Target, an IrrE N-terminal-like domain-containing protein from Clostridium: MTTYEMLLDEAYQLGLIVKEINLRTRKGRCVGNRIAIDKKIETAHEKACILREEIAHYLKTVGDISNQDIVNNRKQENIARSEVIRNCCNPDMIIDAVKNNLFHKYDIVDYLNITEELFDEAVEYYSRKVPQYTKDSITLYFNNQLYIFKEYIDYKN

Starting design, a 74-residue minibinder: GVKIEELPPELREFLETAAEITKMFLDAGKTVIVNPGNGDVELQVEAFKELLKDYNFEVRQDGPWILIKLKPSN

The predicted pose of the binder on its target:
């Protein structure tokens, strides 16, 4: 049984309806008790990451702190928090958001379909692991907050 | 101008750190566009002018970004 399959069982126990469908701009979405996972996601590991985050969003919305233990289910204890961060909010994903002119925290977390808490954890994590990341003339600095720099090319010089 | 010590603490930290990183690009002769922090972009442009006052530079709003460029020596 994969981690994804265990999370699907947990979602059913919580009364959530999970469907894999085509999503245009997101990998996951939660509206009421309905969770959509993008069917184009190729790995069960990535699907599990997205599903875990959507369950957490649902539980936080309903304000039931005890259900945090259910999301983290003892069978799921082997998933390191750092692995969740790397799969759901990595520098390449942030670069992709910036290329779509999304650079405020709220816009980035909405685009990546993650929580602000996970984003803050990611910034702290990368501040220790990859404090500076440059790709496609965009530089990310991770230092308590996310700093985004784009190099401007002056063709007249 | 802008009194940096009177800015909200989170915005002040953002702008001070962004200015230090900007100096690295300016020292390399590069023009950069930087994301703004929360709040009024015009205020943040004025804050950058104060934080980078030892450099001969131009800073202005460029759409949703802040453009920072070294001025020509002439």
């Amino acid at each position: 049984m994969t981690t994804y399959e265990m999370l699907l069982d947990e979602a059913y126990q919580l009364g959530l309806i999970v469907k894999e469908i085509n999503l245009r701009t997101r990998k996951g979405r939660c509206v009421g008790n309905r969770i959509a996972i993008d069917k184009k996601i190729e790995t069960a590991h990535e699907k599990a990451c997205i599903l875990r985050e959507e369950i957490a969003h649902y539980l936080k919305t309903v304000g039931d702190i005890s259900n945090q233990d259910i999301v983290n289910n003892r069978k799921q204890e082997n998933i390191a928090r750092s692995e969740v961060i790397r799969n759901c909010c990595n520098p390449d994903m942030i670069i992709d958001a910036v290329k779509n002119n999304l650079f405020h925290k709220y816009d980035i977390v909405d685009y990546l379909n993650i929580t602000e808490e996970l984003f803050d954890e990611a910034v702290e994590y990368y501040s220790r692991k990859v404090p500076q990341y440059t790709k496609d003339s965009i530089t990310l600095y991770f230092n308590n907050q996310l700093y985004i720099f784009k190099e401007y090319i002056d063709y007249k010089n | 101008g802008v009194k940096i010590e009177e800015l909200p603490p989170e915005l002040r930290e953002f702008l001070e750190t962004a200015a230090e990183i900007t100096k690295m690009f300016l020292d390399a002769g590069k023009t950069v566009i930087v994301n703004p922090g929360n709040g009024d972009v015009e205020l943040q442009v004025e804050a950058f002018k104060e934080l980078l006052k030892d450099y001969n530079f131009e800073v202005r709003q460029d759409g949703p970004w802040i453009l920072i460029k070294l001025k020509p020596s002439n």

The site centers on a target strand running from Y147 to E151, with Y141 nearby and F103 and Y152 in loops. The binder's first helix lies against Y141, Y147 and F149, while its first strand and the adjoining loops form backbone hydrogen bonds with I148, K150 and Y152. Throughout, residues numbered above 74 are the target's, and the rest are the binder's.

All structures and outcomes are computed rather than measured, with each effect drawn from a comparison of predicted interfaces. Every variant is made from the working design, the best so far, which is initially the starting design.

## Variant 1

What does N35P, in the loop after the binder's first strand, do?

Result: It scores below the starting design and is dropped. Both residues touch target F103 and I148, but proline lacks the backbone NH and side-chain amide of asparagine, and the hydrogen bonds to I148 disappear. Binder P36 also leaves F103, and K69 loses its salt bridge to D154. These losses may explain the cost in this particular sequence.

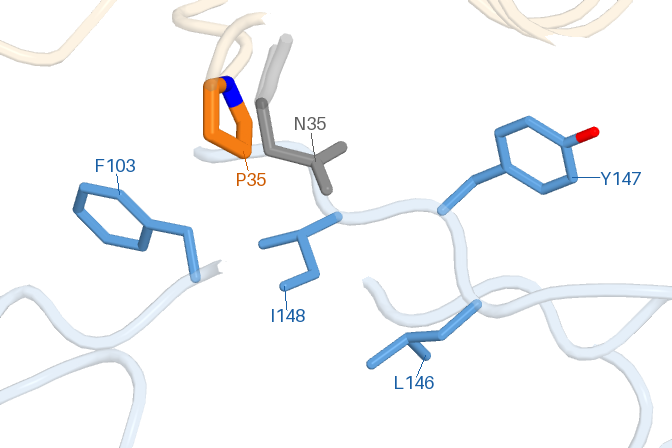
N35P is shown near target F103 and I148, with the old side chain gray, the new one orange and target residues blue. These views use one predicted model apiece and draw its polar contacts as dashes; the text counts only contacts that most of the models share.

## Variant 2

How does I21L in the first helix fare together with the loop mutation N35R?

Result: The pair scores about level with the working design and is not kept. Leucine meets the same target rings as isoleucine: Y141, Y147 and F149. Arginine keeps the main-chain pairing with I148, reaches H104 and hydrogen bonds to the backbones of F103 and L146, while binder P36 loses F103. The added contacts bring no net benefit.

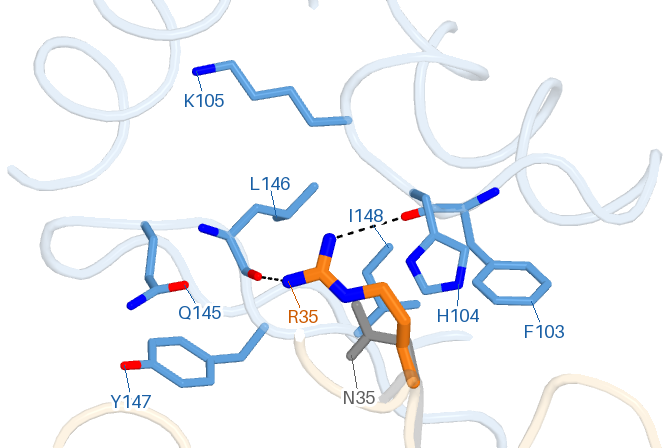
N35R is shown with target F103, H104, L146 and I148.

## Variant 3

What happens with A18F in the first helix and T31Y in the loop before the first strand?

Result: The variant scores far below the working design and is discarded. Binder A18 originally rests on target Y147, and T31 on Y152. No reliable placement is predicted for the variant, so crowding by either new ring is only a guess.

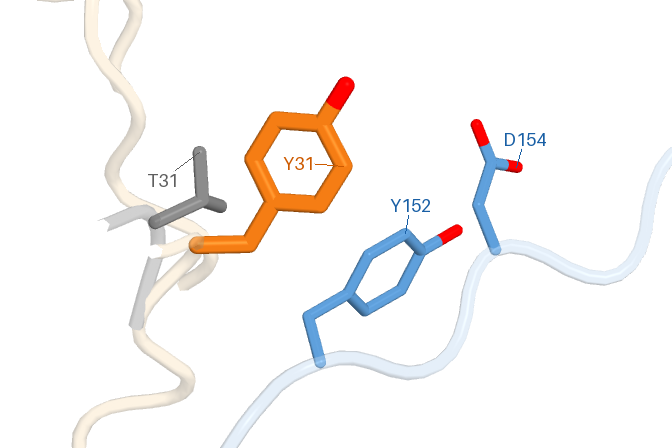
T31Y is shown beside target Y152 and D154.

## Variant 4

What is the effect of I33L in the binder's first strand?

Result: It scores above the working design and is carried forward. Like isoleucine, leucine lies against target K150 and Y152 and pairs with the K150 backbone. A few contacts elsewhere even lapse, including that of binder A18 with Y147, so the contacts do not explain the gain.

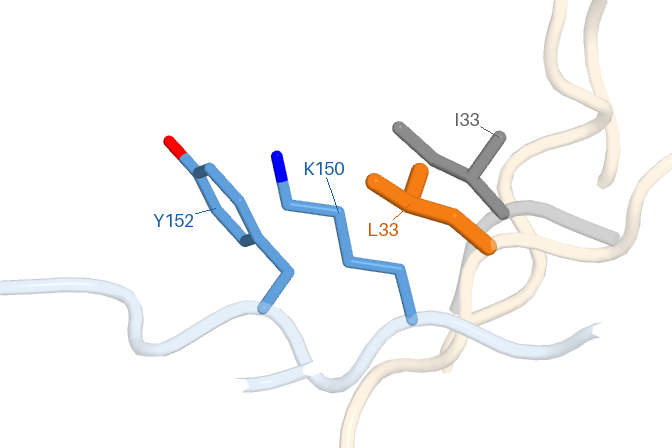
I33L is shown with target K150 and Y152.

## Variant 5

How do F14M and F25D, both in the first helix, affect the design?

Result: Together they score far below the working design, which stays. There, binder F14 touches target Y147, and F25 touches F149 and E151. The variant has no dependable predicted arrangement. An aspartate would plausibly be unwelcome beside a nonpolar ring and an acidic side chain, but its effect cannot be separated from that of F14M.

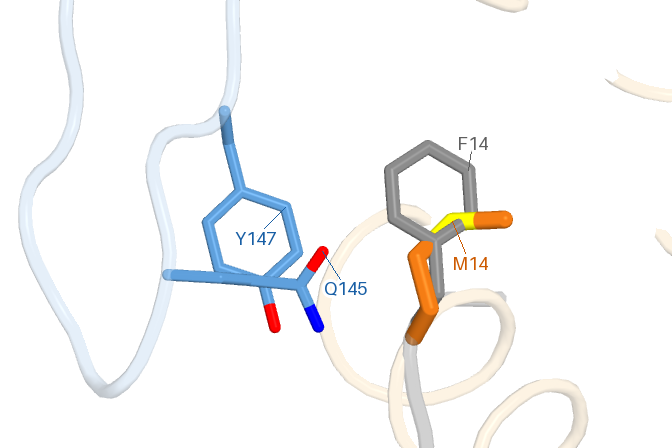
F14M is shown near target Q145 and Y147, with the variant laid onto the earlier design's pose.

## Variant 6

Where does L33D, in the first strand, place the design?

Result: Below the working design, so L33 stays. Aspartate retains the backbone bond and the contacts with target K150 and Y152, and adds a salt bridge to K150. That charge pair probably fails to repay the cost of stripping water from a carboxylate and giving up leucine's nonpolar surface.

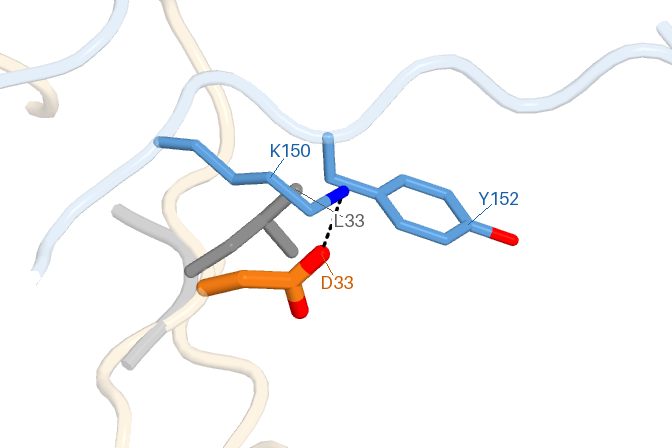
L33D is shown next to target K150 and Y152.

## Variant 7

What follows from F25W in the first helix?

Result: The variant scores about the same as the working design, and F25 remains. Tryptophan still covers target F149 and E151, while also touching K150 and hydrogen bonding to Y141. Binder E10, E13 and F14 gain contacts with N144 or Q145. The larger ring seems to fit without offering an advantage.

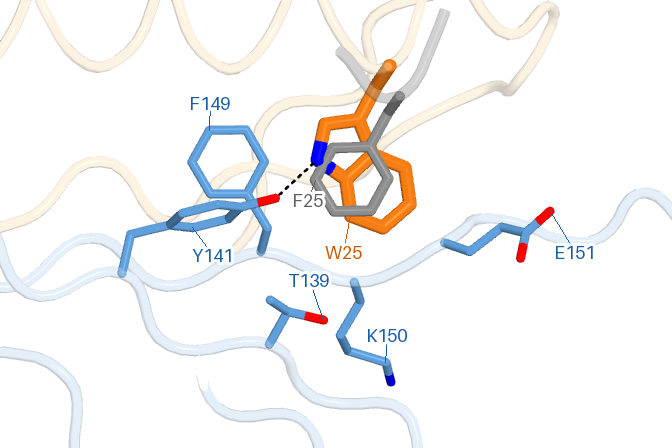
F25W is shown among target Y141, F149, K150 and E151.

## Variant 8

How does the first-helix mutation T17Y compare?

Result: It scores far below the working design and is dropped. Threonine sits against target Y141 and Y147, whereas tyrosine keeps Y141, leaves Y147 and hydrogen bonds to Q132. Binder I21 loses Y141, and both F25 and V32 lose F149, suggesting that the bulky ring shifts the binder on the aromatic patch.

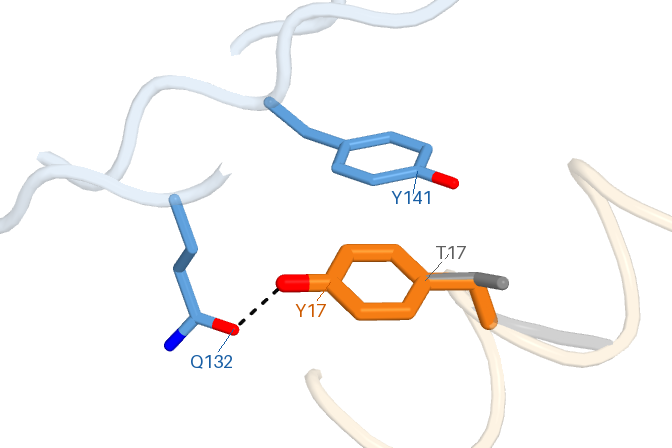
T17Y is shown with target Q132 and Y141, with the old binder laid onto the new pose.

## Variant 9

What does T17S do at the same helix position?

Result: Serine scores below threonine, so the working design is unchanged. It touches target Y141 and hydrogen bonds to it, but no longer contacts Y147. Serine lacks threonine's methyl group, which may supply useful packing against that ring.

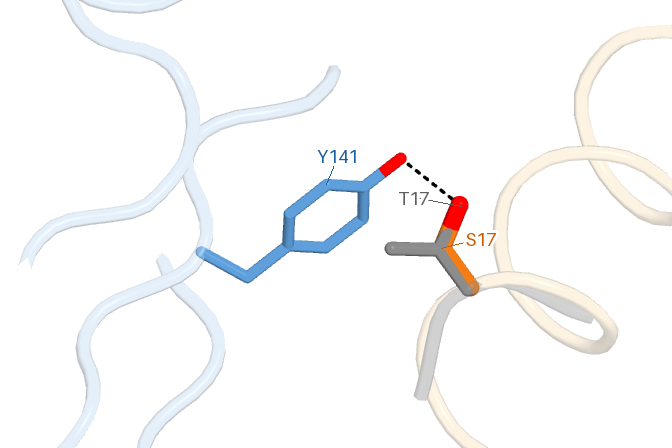
T17S is shown beside target Y141, with the old binder laid onto the new pose.

## Variant 10

What happens when T17W is combined with K69H in the third strand?

Result: The combination scores far below the working design and is set aside. Tryptophan hydrogen bonds to target Q132 and touches T139 and Y141, but leaves Y147, and binder I21 again loses Y141. Position 69 has no consistent target contact before or after. The resemblance to T17Y points to bulk at 17, though K69H may contribute.

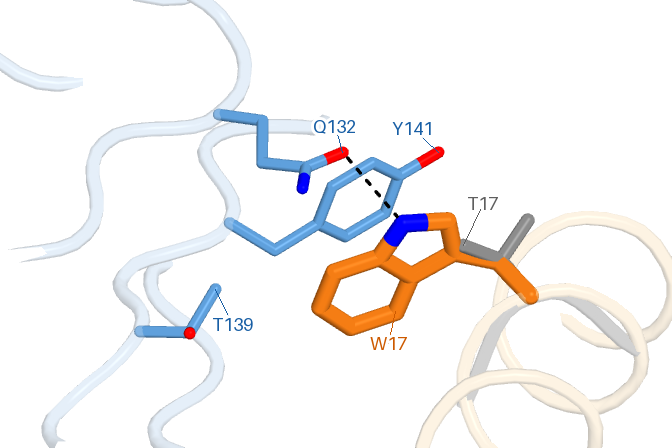
T17W is shown with target Q132, T139 and Y141, with the old binder laid onto the new pose.

## Variant 11

How do I21Y in the first helix and T31N in the following loop fare?

Result: They score above the working design, and both are carried forward. In the working design, I21 touches target Y141 and F149. Tyrosine keeps these, adds Y147 and hydrogen bonds to N143, while binder A18 regains Y147 and F25 reaches Y141. N31 preserves threonine's packing and backbone bond with Y152. A ring with a polar tip seems suited to this aromatic patch and its polar rim, but neither mutation is tested alone.

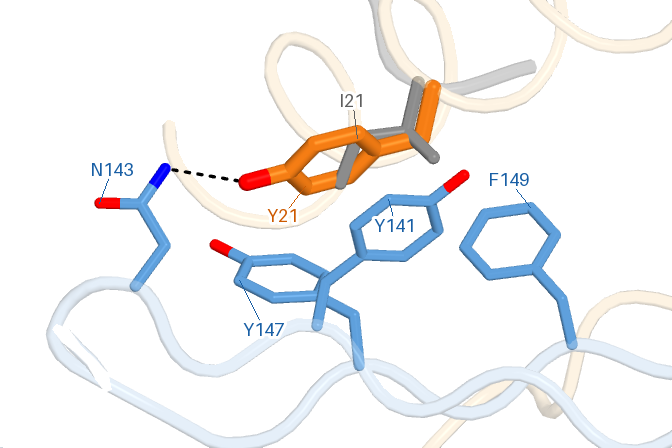
I21Y is shown among target Y141, N143, Y147 and F149.

## Variant 12

What is the effect of V32Y in the first strand with W65E in the third?

Result: This variant scores far below the working design and is discarded. Beforehand, binder V32 rests on target F149, and W65 spans V98, F103 and I148 through K150. The new complex cannot be modelled with confidence. Crowding at 32, loss of the broad ring at 65, or both could be responsible.

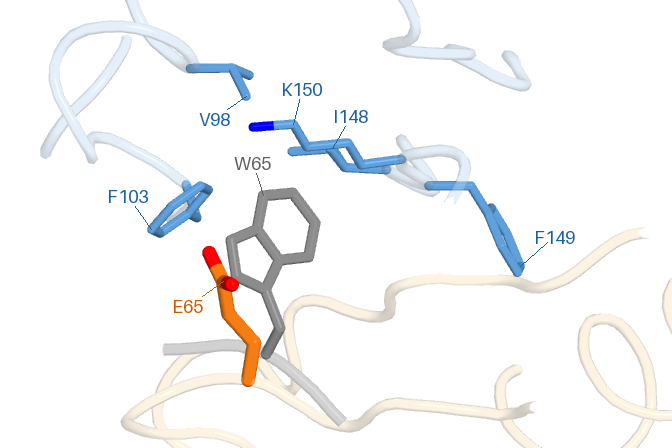
W65E is shown near target V98, F103, I148 and K150, with the variant laid onto the earlier design's pose.

## Variant 13

Where do the strand mutations L33Y and W65N leave the design?

Result: Roughly level with the working design, which is retained. Of the target residues that W65 touches, asparagine keeps only F103. Y33 holds on to Y152 and the K150 backbone bond, and trades packing against K150 for F103. Its ring may make up for some of the missing tryptophan surface.

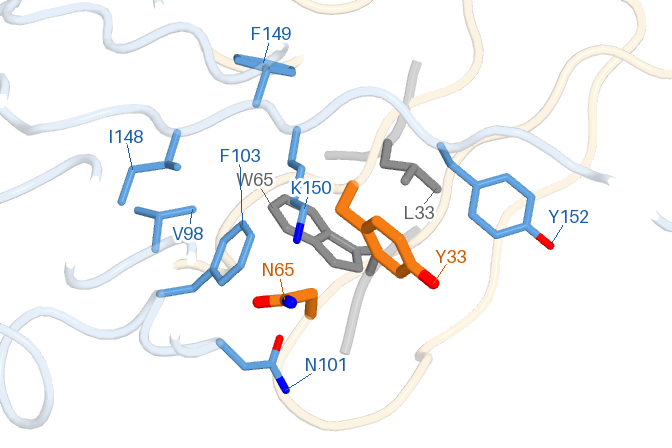
L33Y and W65N are shown with target F103, I148, K150 and Y152.

## Variant 14

How does Y21M in the first helix perform alongside W65E?

Result: The pair scores below the working design and is not kept. Methionine still touches target Y141 and F149 but loses Y147 and the hydrogen bond to N143. Glutamate contacts only K150, forming a salt bridge. The new charge pair apparently cannot replace the lost aromatic packing, although each mutation's share is unknown.

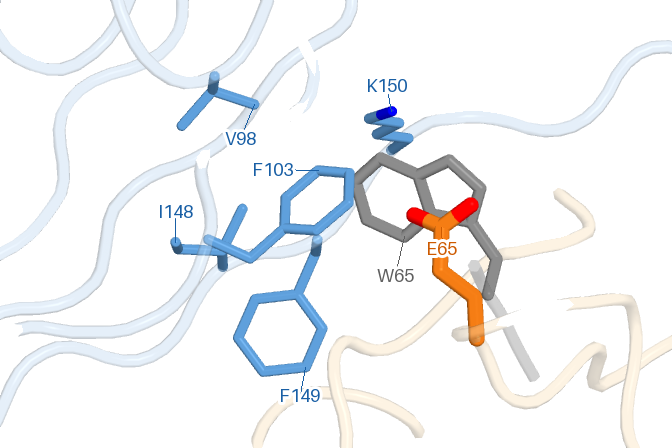
W65E is shown with target V98, F103, I148, F149 and K150.

## Variant 15

What happens with A18V in the first helix and the loop mutation N35P?

Result: The variant scores above the working design and replaces it. Valine keeps alanine's contact with target Y147 and extends to F149. Proline again touches F103 and I148 without the backbone bond, while binder K30 gains E151 and P64 gains N101. Since N35P alone scores below the starting design, either valine outweighs its cost or proline suits the altered sequence better.

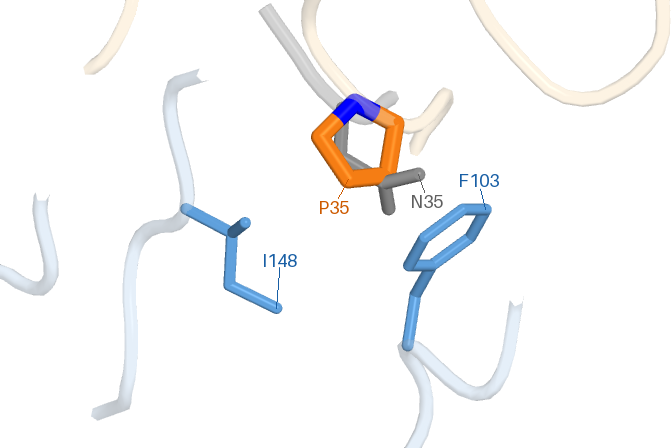
N35P is shown against target F103 and I148.

## Variant 16

What do K30N and P35F, in the loops flanking the first strand, do?

Result: They score far below the working design and are dropped. K30 lies against target E151, but the shorter asparagine finds no lasting partner. Phenylalanine touches F149 in place of proline's F103 and I148. Losing contacts at both ends of the strand may unsettle it, though neither mutation is isolated.

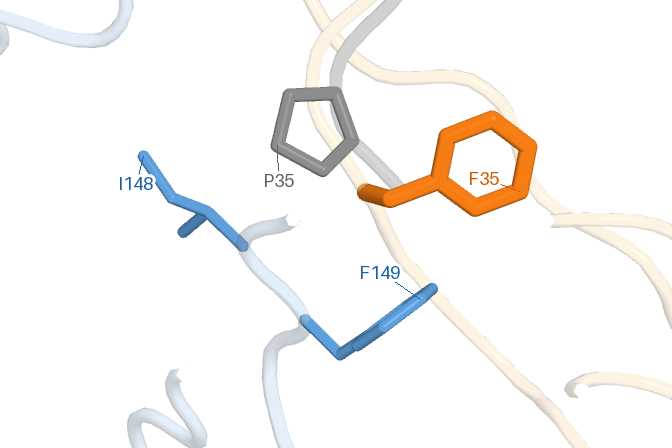
P35F is shown near target I148 and F149, with the old binder laid onto the new pose.

## The overall best design

Variant 15 is the best of the series. It carries A18V, I21Y, T31N, I33L and N35P, scores far above the starting design and has a confidently predicted interface.

Its sequence: GVKIEELPPELREFLETVAEYTKMFLDAGKNVLVPPGNGDVELQVEAFKELLKDYNFEVRQDGPWILIKLKPSN

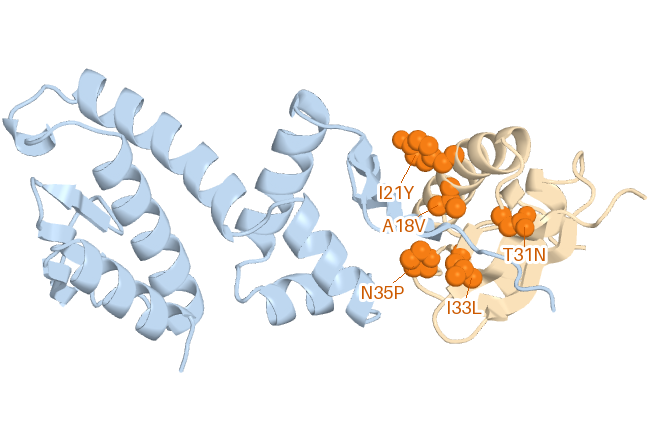
The whole final complex is shown with the target pale blue, the binder pale orange and the side chains that differ from the start as orange spheres.

## What this target wants

The predictions favor a helix that covers target Y141, Y147 and F149 with well-sized side chains: aromatic rings at binder positions 14 and 25, tyrosine at 21, and compact residues at 17 and 18. Threonine is preferred at 17, where every replacement tried loses Y147. The support for V18 and Y21 comes from paired mutations.

They also favor backbone pairing from binder positions 31 and 33 to target Y152 and K150, with leucine at 33. The best design keeps valines at 32 and 34 against F149, and covers F103 with P35, P64 and W65. Proline's value at 35 is uncertain, and W65N is tolerated alongside L33Y.

The predictions argue against a large ring at 17 and against trading nonpolar packing for a salt bridge to K150. Rings at 18, 31, 32 or 35 and an acid at 25 also call for caution, though each appears only with a second mutation.